Editing a helical minibinder against a putative pre-16S rRNA nuclease

The target, from a Nitrospinota bacterium and possibly one domain of the protein: MPRIMAIDFGLKQIGVAVSDPLGITAQGVTVIKHKNNKTTLREISQLIVNLGVVQVVLGNPIRFGGGAGTLQETVENFGKKLSDATGVKVVMVDERLTTLQAEKMLVSADVSRGKRREVIDKIAAQLLLQGYLDSLPKRQPGPTD

The starting binder, 69 residues long: SIAYLDAKIREYQRRIRRFERRKERVEAGYEADPGNAAVWDEVLQNLDNTIRILRNFLADYEAQKRAAQ

In silico complex, binder last:
Amino acid sequence: MPRIMAIDFGLKQIGVAVSDPLGITAQGVTVIKHKNNKTTLREISQLIVNLGVVQVVLGNPIRFGGGAGTLQETVENFGKKLSDATGVKVVMVDERLTTLQAEKMLVSADVSRGKRREVIDKIAAQLLLQGYLDSLPKRQPGPTD
Amino acid sequence: SIAYLDAKIREYQRRIRRFERRKERVEAGYEADPGNAAVWDEVLQNLDNTIRILRNFLADYEAQKRAAQ
Repeated sequence: MPRIMAIDFGLKQIGVAVSDPLGITAQGVTVIKHKNNKTTLREISQLIVNLGVVQVVLGNPIRFGGGAGTLQETVENFGKKLSDATGVKVVMVDERLTTLQAEKMLVSADVSRGKRREVIDKIAAQLLLQGYLDSLPKRQPGPTD
Repeated sequence: SIAYLDAKIREYQRRIRRFERRKERVEAGYEADPGNAAVWDEVLQNLDNTIRILRNFLADYEAQKRAAQ
């Protein structure tokens, strides 16, 4: 099974995670500084090629506020541009407040330090992807659940 | 609140147990499919990393509960 990538989009930093080839587990890969869409799309497109990614899961912050000019609209526009640029399927996934955002807020007082922040952003992307993988129908090789 | 922290602690405990059971099943799958060892090694390493991350969150919630008492 080809790899699935998850993107935890932020206005300044973007967390990236990928699945194993069997689609059982997620692992955080990197954090990308988001300077502009052109540079970010190029970096993600290279990861998609290098890792054999066939689908991208993009966290949708719909529960924090919908509407024009919001983070939600920015993320949706990014997803469309990524799909157009790479041809891979992009799936928007509802970021459950109780799972990802609450955990990011509860991580230690050290969240402001650069290396600590990068680890947290990778974990957020990893947890997003793991939740998505767990929601899929069971057709993985070997023992189930 | 204490009730909130208790709910989070139980949730992380459940998540950890689910991944631990999954690791056991993956180990059995690995034994049954030795020709794909590199992929199975990746799966096991990812499971160990996920369990470690969840245990860290659990410990943080437990510490917050102790501090609130």

The site combined a loop and strand region of the target, from Asp20 to Gln27, with a helical surface that included Glu103, Leu106, Ile123, Gln126 and Gln130. The binder's second helix ran along both areas, while its first helix met the helical surface and the target's C-terminal tail. All structures here were computed, and every binding outcome was judged from those models rather than measured.

1. The first mutant was Asn46Lys, and the verdict was a large predicted loss. The binder's Asn46, on the second helix, had hydrogen-bonded to the target's Thr25 and packed against Thr25 and Gln27. With lysine there, the binder could not be placed reliably. A long, charged side chain was probably a poor substitute for a short amide lying close against the target. The starting design remained the parent sequence.

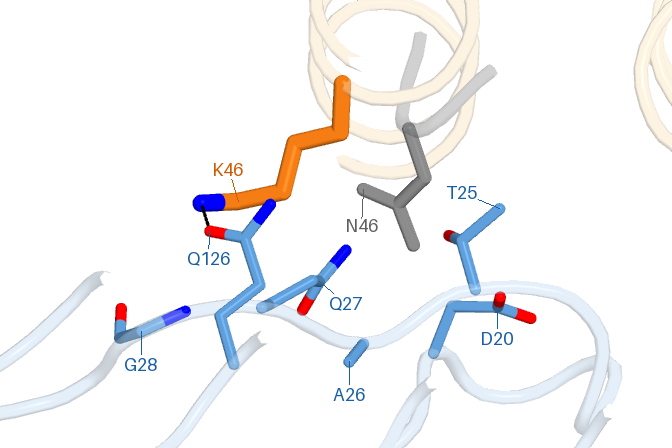
Asn46Lys near the target's Thr25, Ala26 and Gln27, with the old side chain in gray, the new one in orange and target residues in blue. Throughout, dashed lines are the polar contacts of just the one model drawn; some don't hold up in repeat predictions, and the text doesn't count them.

2. With Val39Leu, predicted binding improved. Valine, early in the binder's second helix, had packed against the target's Pro21 and Leu22, whereas leucine rested on Pro21 alone. Elsewhere, the binder's Asn49 gained a hydrogen bond to the target's Gln126, and the binder's Phe57 lost touch with the target's Ile123. The contacts did not clearly explain the gain, although leucine generally suits a helix better than valine does. This mutant became the parent sequence.

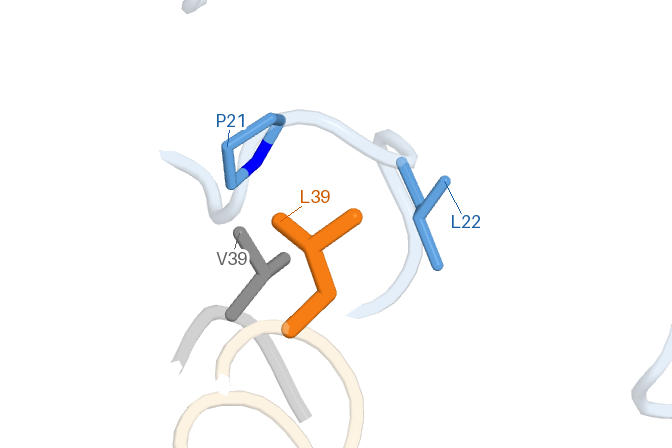
Val39Leu beside the target's Pro21 and Leu22.

3. Modelling Glu42Tyr suggested far poorer binding. The binder's Glu42, on the second helix, had formed a salt bridge with the target's Arg3 and packed against Asp20. The tyrosine mutant gave no trustworthy complex. The edit removed the charge that complemented Arg3 and added a bulky ring, and either could have been responsible. Glutamate stayed.

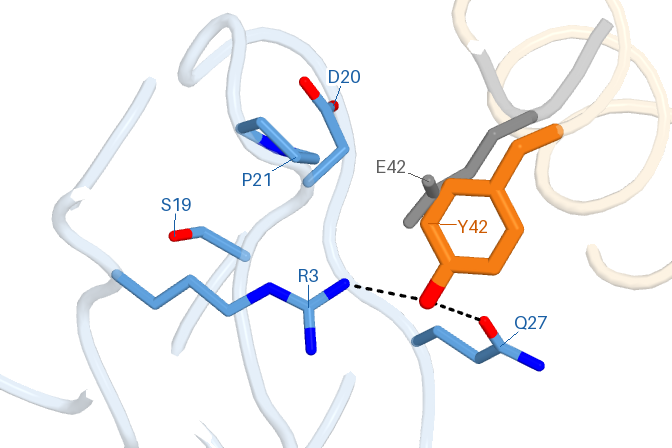
Glu42Tyr with the target's Arg3, Asp20 and Pro21.

4. For Trp40Met, the predicted binding outlook was strongly negative. Tryptophan on the binder's second helix had lain against both Leu22 in the target's loop and Pro143 in its tail, but methionine only grazed Leu22. The binder's Asn49 also lost its bond to the target's Gln126, and the binder's Phe57 traded the target's Glu103 for Ile123. A thin, flexible side chain apparently could not cover the surface that the broad indole ring had. The edit was dropped.

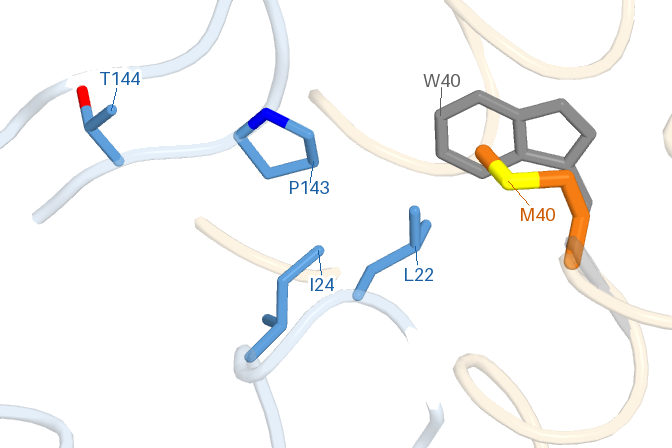
Trp40Met among the target's Leu22, Ile24 and Pro143.

5. In mutant Thr50Met, computed binding was enhanced. Threonine, midway along the binder's second helix, had hydrogen-bonded to the target's Gln126. Methionine gave up that bond and packed against Gln126, Leu127 and Gln130. New contacts also appeared between the binder's Arg22 and the target's Ile24, and between the binder's Phe57 and the target's Leu127. The longer nonpolar side chain seemed to gain more by covering this target helix than it lost with the hydroxyl. Met50 joined Leu39 in the parent sequence.

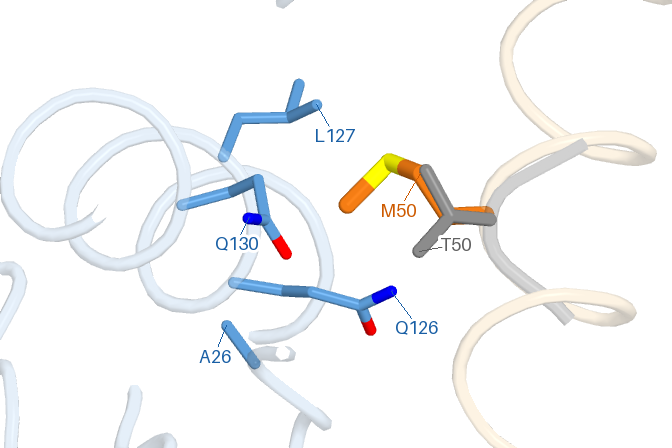
Thr50Met facing the target's Gln126, Leu127 and Gln130.

6. Arg25Val/Leu47Phe/Asn49Gln/Ile53Arg, placed in the parent sequence, shifted predicted binding sharply for the worse. On the binder's first helix, Arg25 had formed a salt bridge with the target's Asp145. On the second, Leu47 had packed on the target's Thr25, Asn49 had hydrogen-bonded to Gln27 and Gln126, and Ile53 had packed on Ile123. No dependable binding mode was found for the mutant. Losing a salt bridge and putting a charge against Ile123 were both plausible causes, but the four edits could not be separated. None was kept.

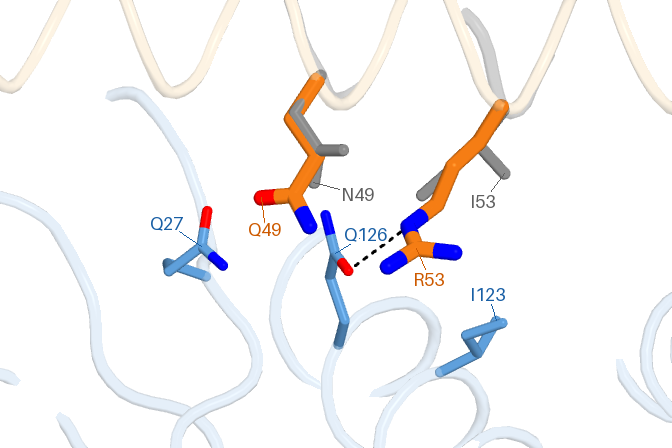
Asn49Gln and Ile53Arg near the target's Gln27, Ile123 and Gln126.

7. Next came Lys8Ile/Glu11Gln/Arg15Phe/Val43Ala, and the verdict was a predicted gain. On the binder's first helix, Lys8 and Glu11 had only brushed the target's Thr99; now Ile8 brushed Leu106 and Gln11 packed against it. The binder's Arg15 had formed a salt bridge with the target's Glu103, whereas Phe15 packed on Glu103, Val107 and Leu127. On the second helix, Val43 had touched the target's Asp20 and Ile24, and Ala43 sat against Ile24 and Thr25. The whole binder shifted, so that its Arg18 took over the bridge to Glu103, its Tyr12 exchanged a hydrogen bond to Glu103 for packing on the target's Leu106, and its Phe19 moved from the target's Gln130 to Leu100. The binder's Arg22 also left the target's Ile24. Better coverage of the target's nonpolar helical surface was a reasonable explanation, though no single edit could take the credit. All four entered the parent sequence.

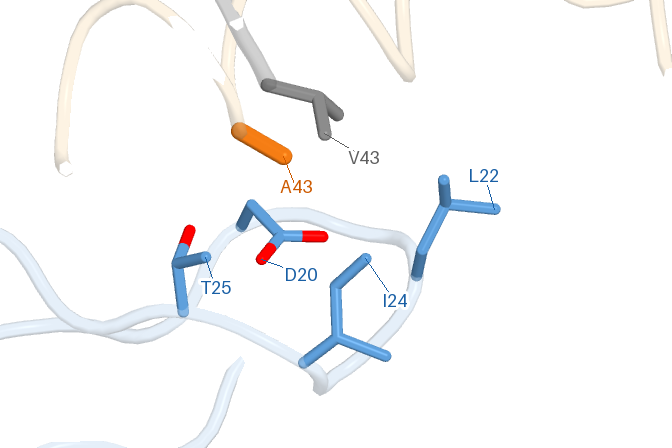
Val43Ala beside the target's Asp20, Ile24 and Thr25.

8. With Ala43Ile, predicted binding worsened greatly. The binder's alanine had fitted against the target's Ile24 and Thr25, while isoleucine met Asp20, Leu22 and Thr25 in a displaced complex. The binder's Arg22 picked up the target's Thr25, but its Tyr12, Phe19 and Val26 lost the target's Leu106, Leu100 and Ile24, respectively. Since valine had been accommodated earlier, the likely reading was limited room, with isoleucine too large for this arrangement. Alanine was retained.

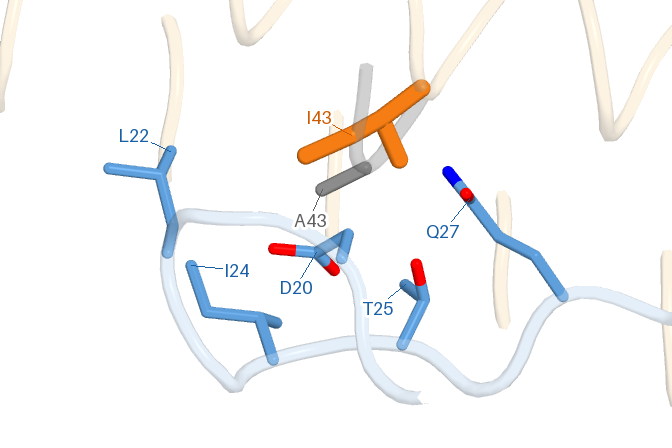
Ala43Ile against the target's loop residues Asp20, Leu22, Ile24 and Thr25.

9. The calculation for Asn46Leu pointed to much weaker binding. In the parent sequence, the binder's Asn46 hydrogen-bonded to the target's Thr25 and packed on Ala26 and Gln27. The leucine mutant had no convincing placement. Leucine is close to asparagine in size but its side chain cannot hydrogen-bond, which suggested that the amide itself mattered. The edit was discarded.

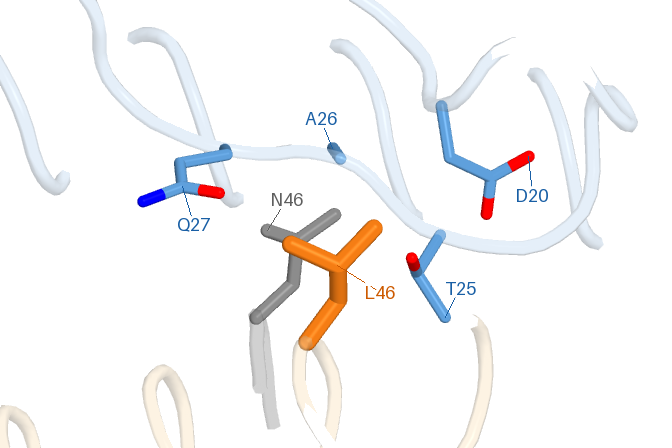
Asn46Leu next to the target's Thr25, Ala26 and Gln27.

10. The predicted outlook for Arg18Gly was roughly neutral. Arg18, on the binder's first helix, had made a salt bridge with the target's Glu103 and a hydrogen bond to the backbone of Asp145. Glycine made no lasting contact, so the contacts alone did not account for the result. Perhaps these bonds added little, as is common for polar pairs that compete with water. The parent sequence kept its arginine.

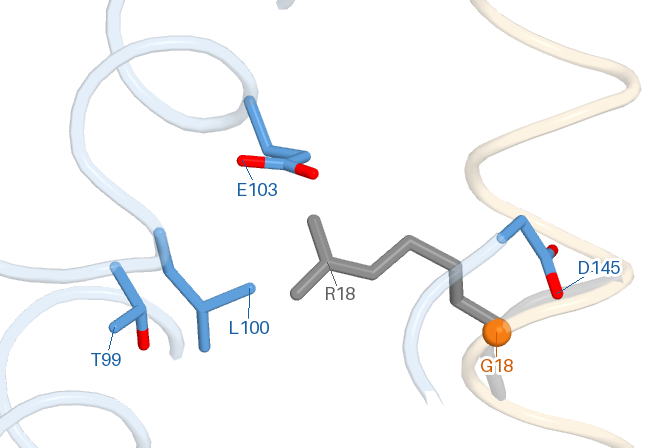
Arg18Gly with the target's Glu103 and Asp145.

11. In mutant Phe15Tyr/Asn46Gln/Leu47Lys/Tyr61Arg, modelled binding was severely diminished. The binder's Phe15 had packed on the target's Glu103, Val107 and Leu127. Along the second helix, Asn46 had bonded to the target's Thr25, Leu47 had packed on that same residue, and Tyr61 had hydrogen-bonded to Asp110. The mutant could not be docked with any certainty. Lengthening the amide at 46 was a suspect, given the earlier edits there, but so were the new hydroxyl at 15 and the charges at 47 and 61. All four were left behind.

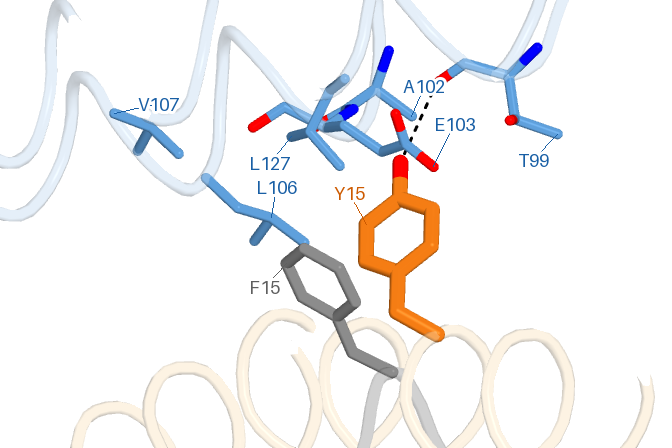
Phe15Tyr among the target's Glu103, Leu106, Val107 and Leu127.

12. Introducing Arg22Trp moved predicted binding in a markedly unfavorable direction. Arg22, on the binder's first helix, had packed on the target's Gln130, formed a salt bridge with Asp134 and hydrogen-bonded to the backbone of Asp145. Tryptophan lost both polar links and lay against Gln126, Leu127 and Gln130. The binder moved, gaining contacts from its residues 4, 7 and 8 to the target's Leu106 and Asp110, while its Tyr12 left Leu106 and its Phe19 left the target's Leu100 and Leu127. The extra packing apparently could not replace a positive charge at this acidic edge. Arginine stayed.

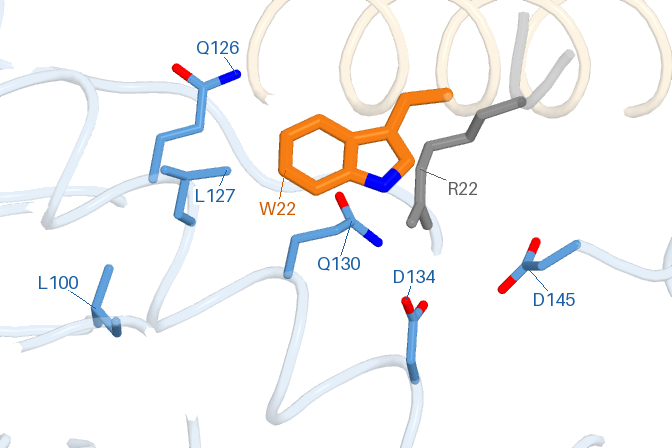
Arg22Trp near the target's Gln126, Leu127, Gln130, Asp134 and Asp145.

13. For Phe57Leu, the verdict was a predicted loss. Phenylalanine, late in the binder's second helix, had packed against the target's Arg116 and Ile120, and leucine reached only Arg116. The binder's Phe19 also lost the target's Leu100. Leucine preserved the nonpolar character but probably lacked the ring's reach. The parent sequence was unchanged.

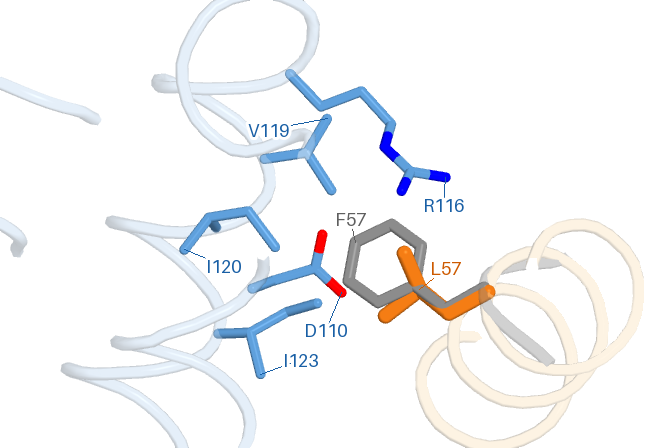
Phe57Leu facing the target's Arg116 and Ile120.

14. Asn46Lys was tried again, now in the updated parent sequence, and predicted binding fell steeply. The binder's Asn46 had held the target's Thr25 by a hydrogen bond and lain against Ala26 and Gln27, and with lysine the complex was once more too uncertain to interpret. The edits accepted since the first mutant had not rescued it, which supported a local need for a short polar side chain. Asparagine remained.

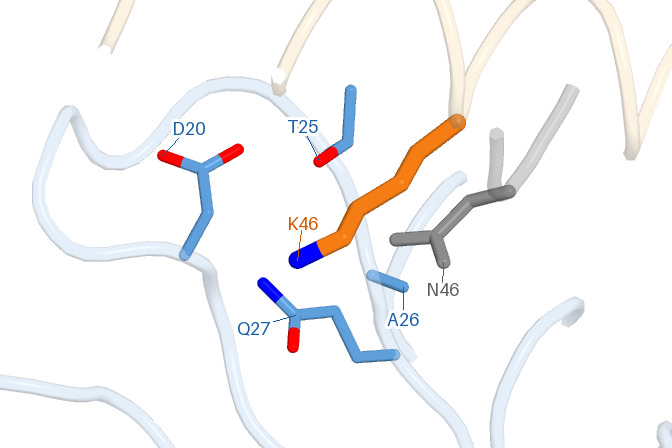
Asn46Lys with the target's Asp20, Thr25, Ala26 and Gln27.

15. Modelling Tyr12Leu indicated far weaker binding. Tyr12, on the binder's first helix, had packed on the target's Leu106 and Val107, whereas leucine scarcely reached Leu106. The binder shifted, and its Phe19 went from the target's Leu100 back to Gln130. Its Phe57 regained the target's Ile123, but its Arg25 and Ala43 lost the target's Pro143 and Thr25, respectively. The aromatic ring had probably helped hold the first helix in position. The edit was not kept.

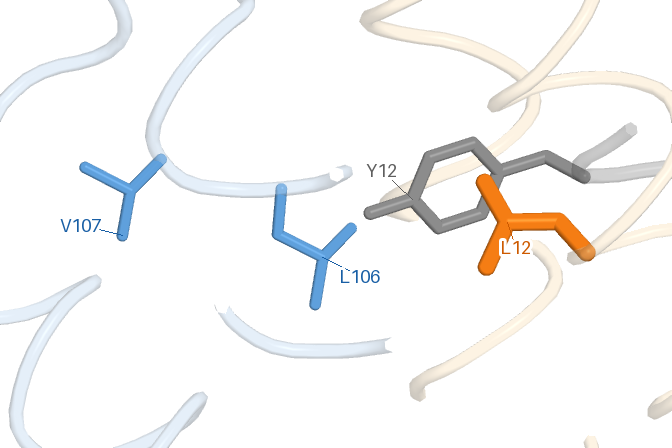
Tyr12Leu beside the target's Leu106 and Val107.

16. Leu39Ile had a strongly negative predicted outlook. The binder's leucine packed on the target's Pro21 and Leu22 in this parent sequence, and isoleucine touched both plus Asp20. However, the binder was displaced: its Asn36 met the target's Leu22, while its Tyr12, Phe19 and Arg25 lost the target's Leu106, Leu100 and Pro143, respectively. Isoleucine and valine both branch next to the backbone, and both fared worse than leucine, so shape seemed to matter more than nonpolar bulk. Leucine stayed.

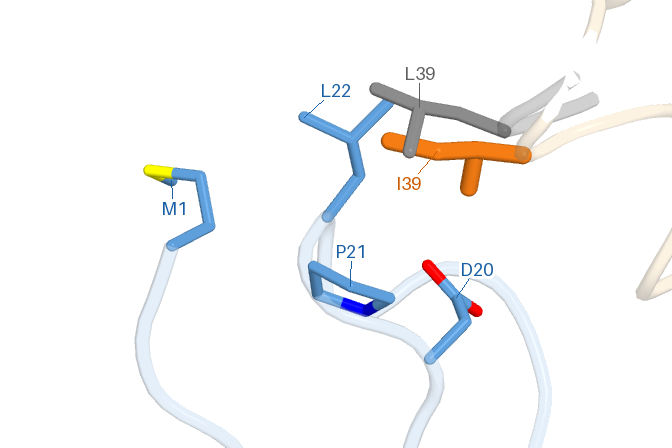
Leu39Ile against the target's Asp20, Pro21 and Leu22.

The best design overall was mutant 7, which carried Lys8Ile/Glu11Gln/Arg15Phe/Val39Leu/Val43Ala/Thr50Met relative to the start. It was predicted to bind far better than the starting design, with a confidently modelled interface.

Its sequence: SIAYLDAIIRQYQRFIRRFERRKERVEAGYEADPGNAALWDEALQNLDNMIRILRNFLADYEAQKRAAQ

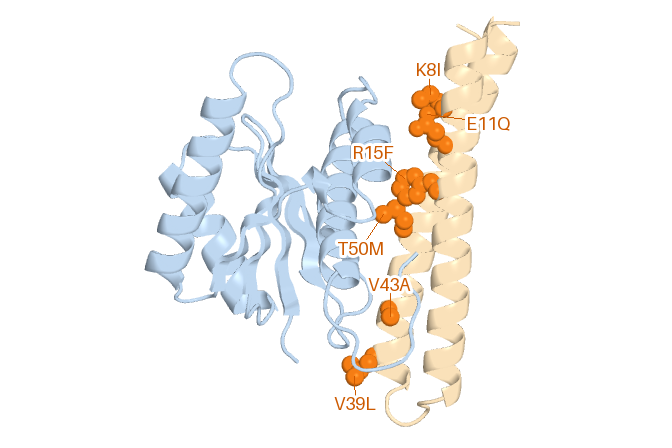
The whole final complex, with the target in pale blue, the binder in pale orange and the side chains that differ from the start as orange spheres.

Along the target's loop and strand, the predictions favored a close fit from the binder's second helix. That meant leucine at 39 against Pro21 and Leu22, tryptophan at 40 over Leu22 and Ile24, glutamate at 42 opposite Arg3, a small side chain at 43, and asparagine at 46 bonded to Thr25. Position 46 accepted none of the replacements tried.

On the target's helices, the predictions favored broad nonpolar coverage: the binder's Met50 across Ile123, Gln126 and Leu127, its Tyr12 on Leu106 and Val107, and its Phe57 on Arg116 and Ile120. The binder's Phe15 fitted this pattern, although it arrived with other edits. Arginine at binder position 22 suited the target's Asp134 and tail, while the salt bridge from the binder's Arg18 appeared dispensable.

The predictions argued against replacing the binder's aromatic rings at 12, 40 and 57 with smaller side chains, putting isoleucine at 39 or 43, and trading the polar groups at 22, 42 and 46 for bulky or nonpolar ones. Extra contacts at an edited position were no guarantee of better modelled binding, particularly when the binder shifted and gave up packing elsewhere.